Client: My target is a Nudix hydrolase domain-containing protein from Actinomycetes: MHETSAGGLVVDGIDGPREDQVAALIGRVDRRGRMLWSLPKGHIEVGETAEQTAIREVAEETGVQGDVLAALGSIDYWFVTEGRRVHKTVHHYLLRFSGGELCDDDVEVSEVAWVPVRELPSRLAYADERRLAVVADELIDRLQADGPAALPPLPVSAPWRRPQTHSRARHSRPDGRAPDRKNGRGLDP

My starting design is a 65-residue minibinder: MSEKDRILEEYIDALEFILENGGMSQERQFEIIVETEKYVEENAEYLDEELIEQAKFLLELAKDR

Modelled complex:
């Protein structure tokens, strides 16, 4: 089974001085009060390319719009569920900010913020995303030195189509919808 | 902290390591995720609820990176 998602690093001020460049991150607070900063991303929907998904998910999770400039790379991992191996791939893109304002209305996101691009390697919680931030830094240098033609061409990507022999129910997350169990048992906490 | 809670703390630390470190093999990551899910399921009655919620939060992140 192969599941695919896409996301993006949208940068405001990407054509200006490095000290003014900021990227939009989403933050989730864990149960210990620690803010975990990460890149916006989500599942690729039927009929979308990965690039289209990245634009849509950035907008949905952060409120801002961007245009795809280049691929940053992918994050791949595996797990097994119900006796089947699942391969997950997240394609990330570098985006130029084109409009909108930060908005944290998504229920899974505790905060959205502009973060200085220089701080991404220390602010991103996940090692794989920090690696992609290094790629972004290199691509921004190329863009500024030599213009858009210096960026690698985008990989060919086809619109997503539903697998014919197997399809998993696609929802944004296991929606617990769980009843409140604290009222019945444990009484407190 | 109970011994069962302490063991869950070790699983929580391992999940955090998966997210924060790029050097762990995919097989080992899978083992930690499956073992954590199983441990929480089998011991939920005896575990601190806030630890359970932290583990579930990290499990969700590890499986939807």
């Amino acid at each position: 089974m192969h599941e695919t998602s896409a996301g993006g690093l949208v940068v405001d001020g990407i054509d200006g001085p490095r000290e003014d460049q900021v990227a939009a991150l989403i933050g989730r607070v864990d149960r210990r009060g620690r803010m975990l900063w990460s890149l916006p991303k989500g599942h690729i929907e039927v009929g979308e390319t990965a690039e289209q998904t990245a634009i849509r998910e950035v907008a949905e999770e952060t409120g801002v719009q961007g245009d795809v400039l280049a691929a940053l790379g992918s994050i791949d991992y595996w797990f097994v569920t119900e006796g089947r191996r699942v391969h997950k791939t997240v394609h990330h893109y570098l985006l130029r900010f084109s409009g909108g304002e930060l908005c944290d209305d998504d229920v899974e996101v505790s905060e959205v913020a502009w973060v200085p691009v220089r701080e991404l390697p220390s602010r991103l919680a996940y090692a794989d995303e920090r690696r992609l931030a290094v790629v972004a830094d290199e691509l921004i240098d190329r863009l500024q030195a030599d213009g858009p033609a210096a960026l690698p061409p985008l990989p060919v990507s086809a619109p997503w189509r539903r697998p014919q022999t197997h399809s998993r129910a696609r929802h944004s997350r296991p929606d617990g919808r769980a009843p409140d169990r604290k009222n019945g048992r444990g009484l407190d906490p | 902290m109970s011994e069962k809670d302490r063991i869950l703390e070790e699983y929580i630390d391992a999940l955090e390591f998966i997210l924060e470190n790029g050097g762990m093999s995919q097989e080992r990551q899978f083992e930690i995720i499956v073992e954590t899910e199983k441990y929480v399921e089998e011991n939920a009655e005896y575990l601190d609820e806030e630890l359970i919620e932290q583990a579930k939060f990290l499990l969700e992140l590890a499986k939807d990176r």

How does it sit?

Consultant: All structures and binding changes here are computed predictions, not measurements. On binder helix 1, Leu19 rests against target Tyr126. On helix 2, Gln26 and Phe30 cover the target strand from Tyr77 to Val80. On helix 3, Gln54 and Phe57 lie around target Asp30, and the binder's last three residues hydrogen-bond to target Tyr77.

Client: Binder Glu9 pairs with target Arg32, while Asp64 and Arg65 hold target Tyr77. Is Glu9Gln/Asp64Phe/Arg65Leu predicted to bind worse than the start?

Consultant: Yes, far worse. The mutant cannot be placed reliably, so its contacts offer no explanation.

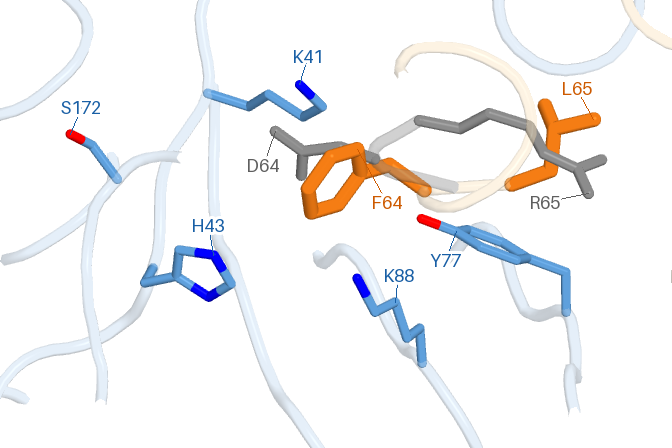
Asp64Phe and Arg65Leu overlaid on the starting pose near target Lys41 and Tyr77, with old side chains gray, new ones orange and target residues blue. In every panel, a dashed line is a polar contact in that particular model; some don't hold up in repeat predictions, and the text doesn't count them.

Client: Glu9Asp/Gln54Ile/Leu61Ile shortens that glutamate, replaces a hydrogen-bond partner of target Asp30 and Arg31, and alters a leucine grazing target Arg28. Should it keep, gain or lose binding?

Consultant: It is expected to lose a great deal, and its position is uncertain. Isoleucine may suit that charged patch poorly, though nothing isolates it.

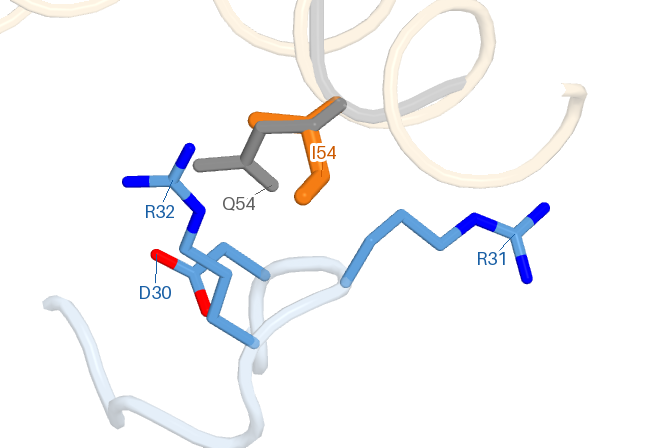
Gln54Ile overlaid on the starting pose beside target Asp30, Arg31 and Arg32.

Client: Binder Met1 has no lasting contact, Phe30 meets target Phe79 and Val80, and Asp64 bonds to target Lys41 and Tyr77. Which way does affinity move with Met1Gln/Phe30Tyr/Asp64Asn?

Consultant: Sharply downward in the prediction, with no dependable arrangement. Losing a negative charge near target Lys41 might contribute.

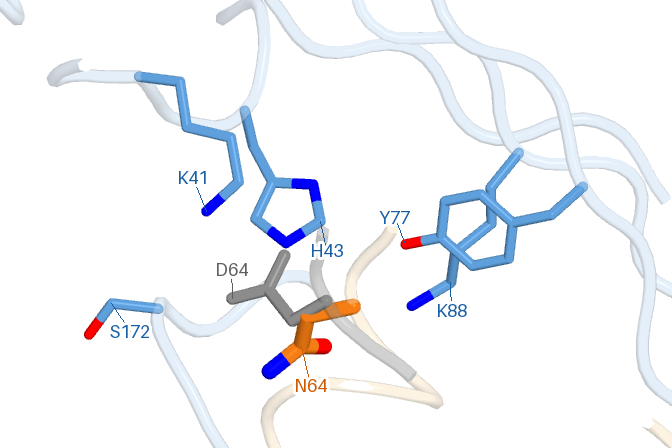
Asp64Asn overlaid on the starting pose near target Lys41 and Tyr77.

Client: Binder Asn21 brushes target Ala127, Gln54 bonds to target Asp30, and Glu60 sits near the like-charged target Glu108. How would you describe the impact of Asn21Val/Gln54Asp/Glu60Gln?

Consultant: Strongly negative, as modelled. No clear docking emerges to show why.

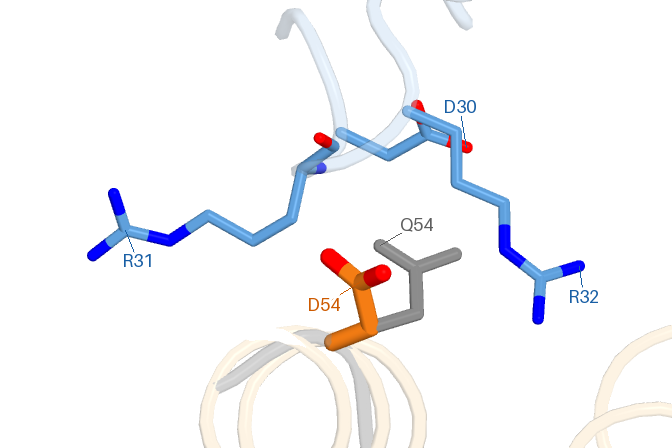
Gln54Asp overlaid on the starting pose beside target Asp30, Arg31 and Arg32.

Client: Asn21Tyr/Asp64Trp enlarges the residues by target Ala127 and Lys41. If that were the only difference, would binding remain the same?

Consultant: No, it is predicted to fall steeply, leaving the placement unresolved. Tryptophan may fit badly in the aspartate's polar surroundings.

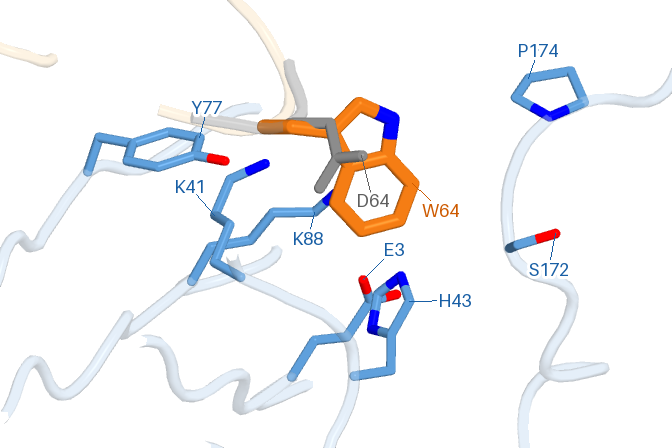
Asp64Trp overlaid on the starting pose near target Lys41, His43 and Tyr77.

Client: Leu19Ile/Phe30Leu/Glu60Gln reshapes the side chains against target Tyr126 and Phe79 and neutralizes the one near target Glu108. Would it compromise the hold?

Consultant: Yes, a severe loss is expected, without a trustworthy pose. Those aromatic surfaces may need particular shapes as well as hydrophobicity.

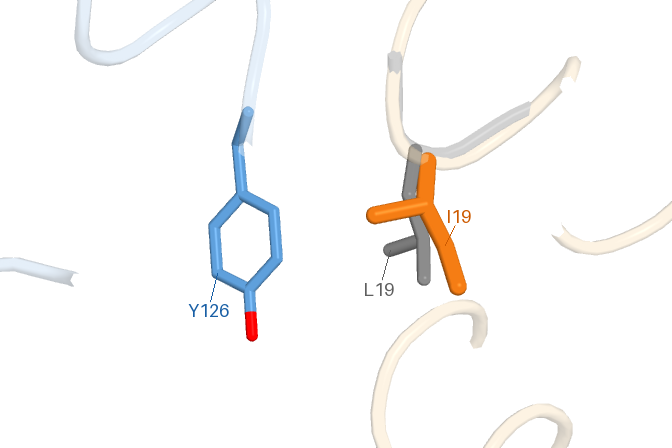
Leu19Ile overlaid on the starting pose against target Tyr126.

Client: Binder Glu20 forms a salt bridge with target Arg34 and a backbone hydrogen bond to target Arg130, while Arg65 lies on target Tyr77. Is Glu20Ile/Arg65Ile worse than the start?

Consultant: Yes, predicted to be much worse. Its contacts are too uncertain to blame either substitution, and the start remains the current lead.

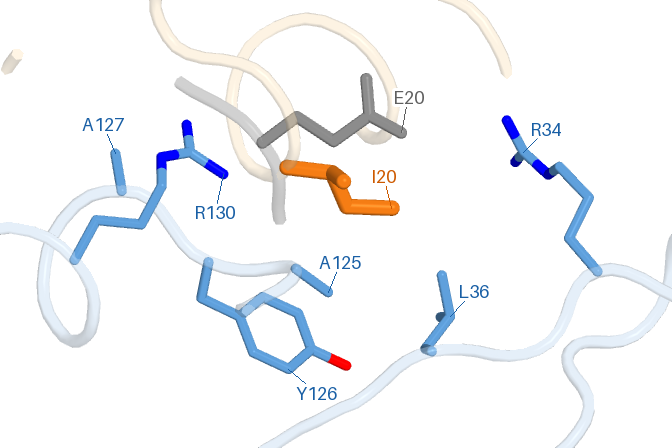
Glu20Ile near target Arg34, Tyr126 and Arg130.

Client: Asn21Val/Gln54Asp/Ala62Ile changes the glutamine bonded to target Asp30 and Arg31, plus residues skimming target Ala127 and Tyr77. Do you expect it to keep, gain or lose binding?

Consultant: A large gain is predicted, making it the current lead. Binder Asp54 forms salt bridges with target Arg31 and Arg32, a plausible reason, while binder Glu9 and Glu16 lose theirs. Binder Val21 and Ile62 make only glancing contact. Yet Asn21Val/Gln54Asp fares badly alongside Glu60Gln, so adding Ile62 or keeping Glu60 apparently matters too. The contacts don't say which.

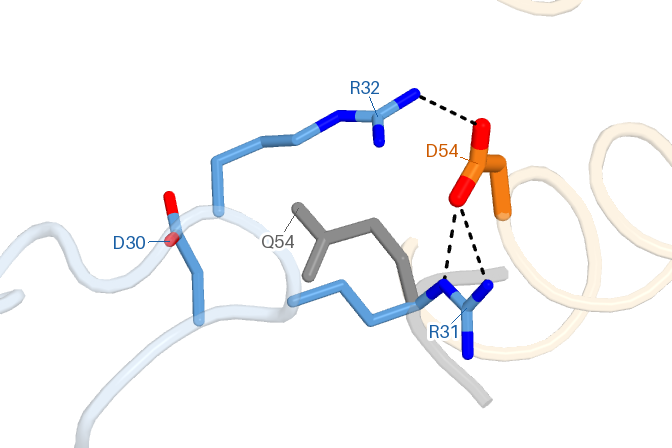
Gln54Asp beside target Asp30, Arg31 and Arg32.

Client: In this lead, Lys63 leans on target Phe79 and bonds to target Tyr77, Val80 and Lys88. Binder Arg65 meets target Tyr77 and pairs with target Asp128. Where does affinity go with Lys63Ala/Arg65Ile?

Consultant: Far downward, as modelled, with no settled placement. Removing both long, positive side chains probably costs packing and the salt bridge.

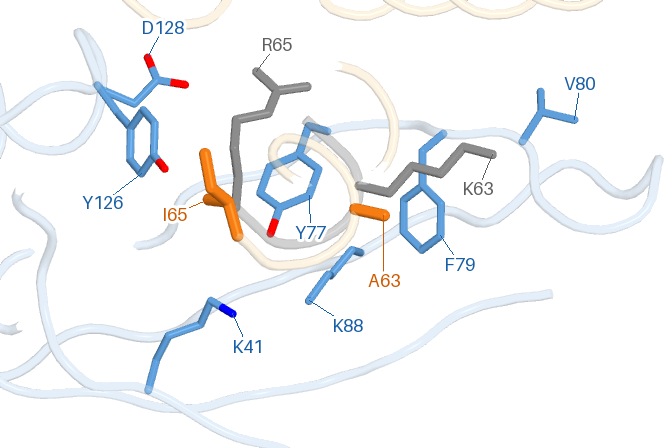
Lys63Ala and Arg65Ile near target Tyr77, Phe79 and Asp128.

Client: Binder Glu9 now lacks a steady partner, while Glu20 still engages target Arg34 and Arg130. What is the impact of Glu9Gln/Glu20Ile?

Consultant: Positive, by prediction, and this becomes the current lead. Binder Gln9 has no regular contact, and Ile20 loses the salt bridge but keeps the backbone bond. Binder Gln26 gains packing against target Trp78, though the cause of the improvement is unclear. Both substitutions also appear in losing mutants of the start that replace Arg65, which casts suspicion on losing that arginine.

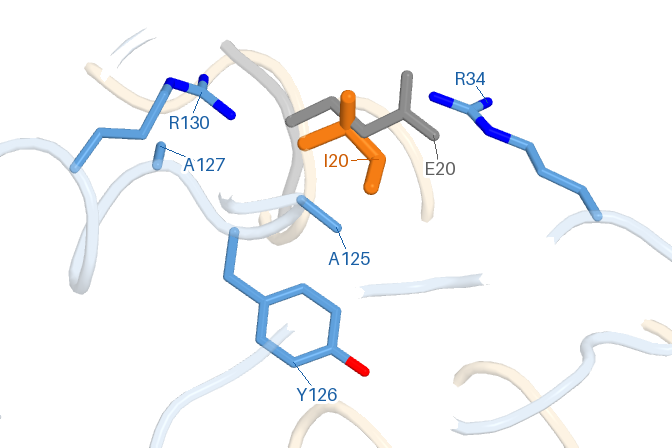
Glu20Ile beside target Arg34, Ala125 and Arg130.

Client: Binder Glu37 grazes target Val80, and Phe57 presses against target Asp30 and Arg31. With only Glu37Arg/Phe57Leu changed, would binding stay the same?

Consultant: No, computed binding drops greatly and the pose becomes unreliable. Leucine may be unable to replace the ring's broad contact.

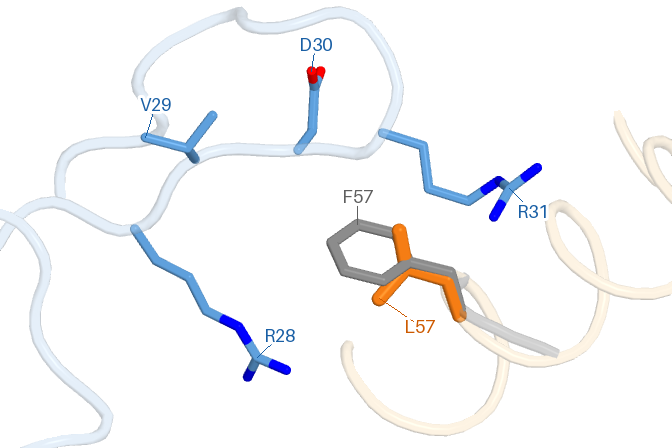
Phe57Leu overlaid on the lead's pose near target Arg28, Asp30 and Arg31.

Client: Binder Gly22 skims target Ala127, Lys63 rests on target Phe79, and Arg65 engages target Tyr77 and Asp128. Would Gly22Tyr/Lys63Phe/Arg65Trp compromise the hold?

Consultant: Yes, badly, according to the prediction, and the binder's position is left in doubt. Three bulky rings may crowd the interface, and tryptophan cannot replace the arginine's salt bridge.

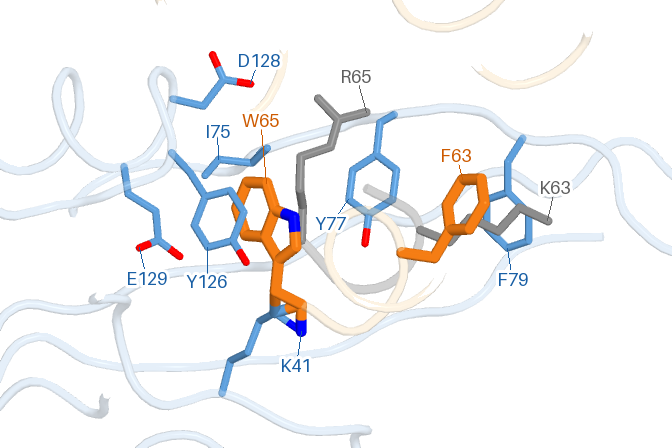
Lys63Phe and Arg65Trp near target Tyr77, Phe79 and Asp128.

Client: Binder Leu19 touches target Tyr126 and shares a backbone hydrogen bond with target Ala127, while Glu53 just reaches target Arg31. Is Leu19Lys/Glu53Asp worse than the current lead?

Consultant: Yes, it is expected to bind far worse. No convincing fit appears. Mutants carrying isoleucine or lysine at binder position 19 both fare poorly, so leucine's shape may suit target Tyr126, though neither substitution comes alone.

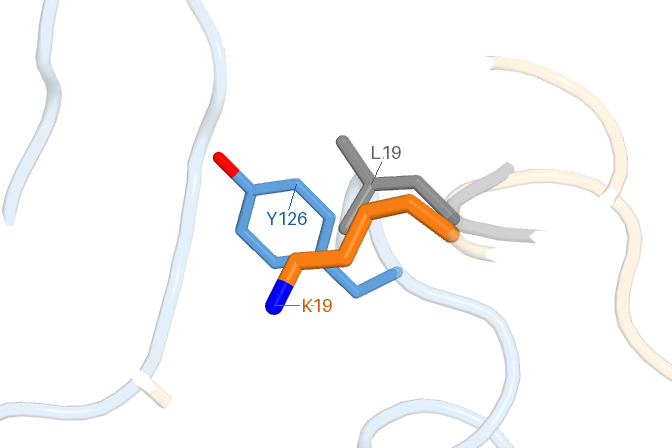
Leu19Lys beside target Tyr126.

Client: Binder Glu60 now forms a salt bridge with target Arg28, and Lys63 still meets target Tyr77 and Phe79. Is Glu60Tyr/Lys63Met expected to keep, gain or lose binding?

Consultant: It is predicted to lose binding, so the current lead stands. Binder Met63 preserves the lysine's contacts, while Tyr60 hydrogen-bonds to target Arg28 and lies against target His171, Ser172 and Pro174. Binder Glu16 and Asp64 gain salt bridges, but Leu61 stops packing against target Arg28. Losing that packing and the Glu60 salt bridge may outweigh the additions.

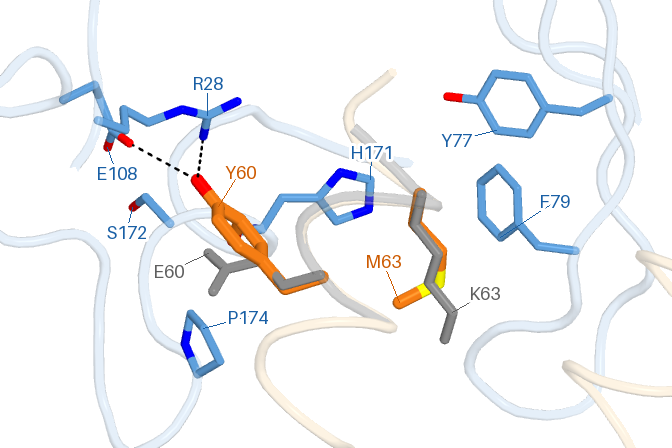
Glu60Tyr and Lys63Met near target Arg28, Phe79 and His171.

Client: Binder Ile20 bonds through its backbone to target Arg130. Binder Gln26 hydrogen-bonds to the backbone of target Asp76 and covers target Tyr77 and Trp78. Which direction does affinity move with Ile20Tyr/Gln26Val?

Consultant: Upward in the prediction, and both substitutions carry forward. Binder Tyr20 keeps the backbone bond and adds packing against target Leu36, Ala125 and Tyr126, while Val26 retains only the contact with target Trp78. The ring's wider coverage of a largely nonpolar patch is a plausible reason, though the two effects cannot be separated.

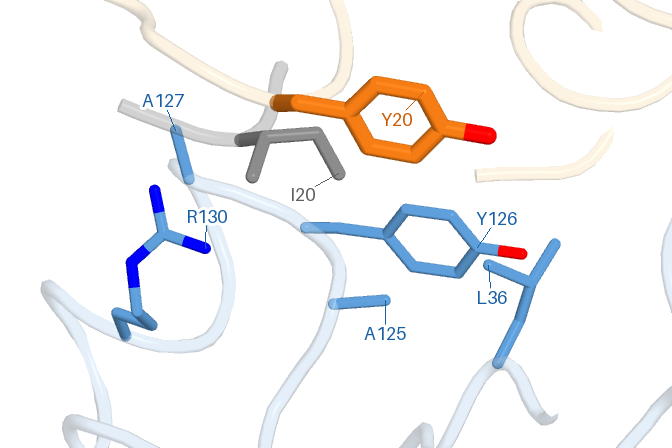
Ile20Tyr beside target Leu36, Ala125 and Tyr126.

Client: Which design ranks highest overall?

Consultant: That last mutant, which is predicted to bind far better than the start. It carries Glu9Gln/Glu20Tyr/Asn21Val/Gln26Val/Gln54Asp/Ala62Ile.

Its sequence is: MSEKDRILQEYIDALEFILYVGGMSVERQFEIIVETEKYVEENAEYLDEELIEDAKFLLELIKDR

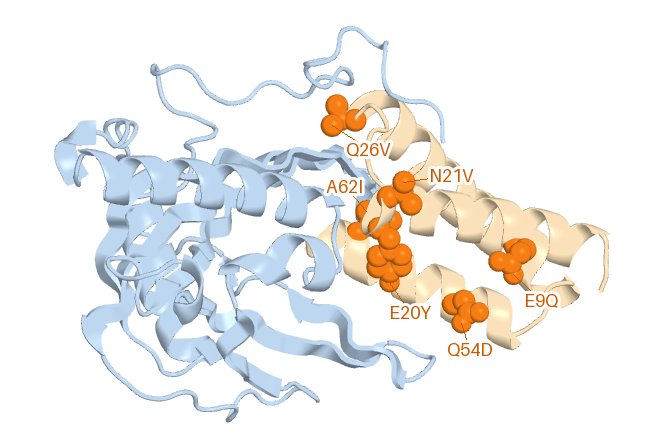
The final complex, with the target pale blue, the binder pale orange and the side chains that differ from the start as orange spheres.

Client: What does this target want from a binder?

Consultant: The predictions favor well-shaped nonpolar contacts bordered by complementary charges. The packing comes from binder Leu19 and Tyr20 around target Tyr126, binder Val26 and Phe30 along target Trp78 to Val80, and binder Phe57 against target Asp30 and Arg31. For charge, they favor aspartate at binder position 54 facing target Arg31 and Arg32, aspartate at 64 by target Lys41, and arginine at 65 reaching target Asp128. They also favor keeping binder Glu60, and a long side chain at 63 over target Phe79.

They argue against swapping those phenylalanines for leucine, replacing binder Leu19, or trading the binder's charged tail for hydrophobic residues. Every mutant combines substitutions, so each preference for a single position remains an inference.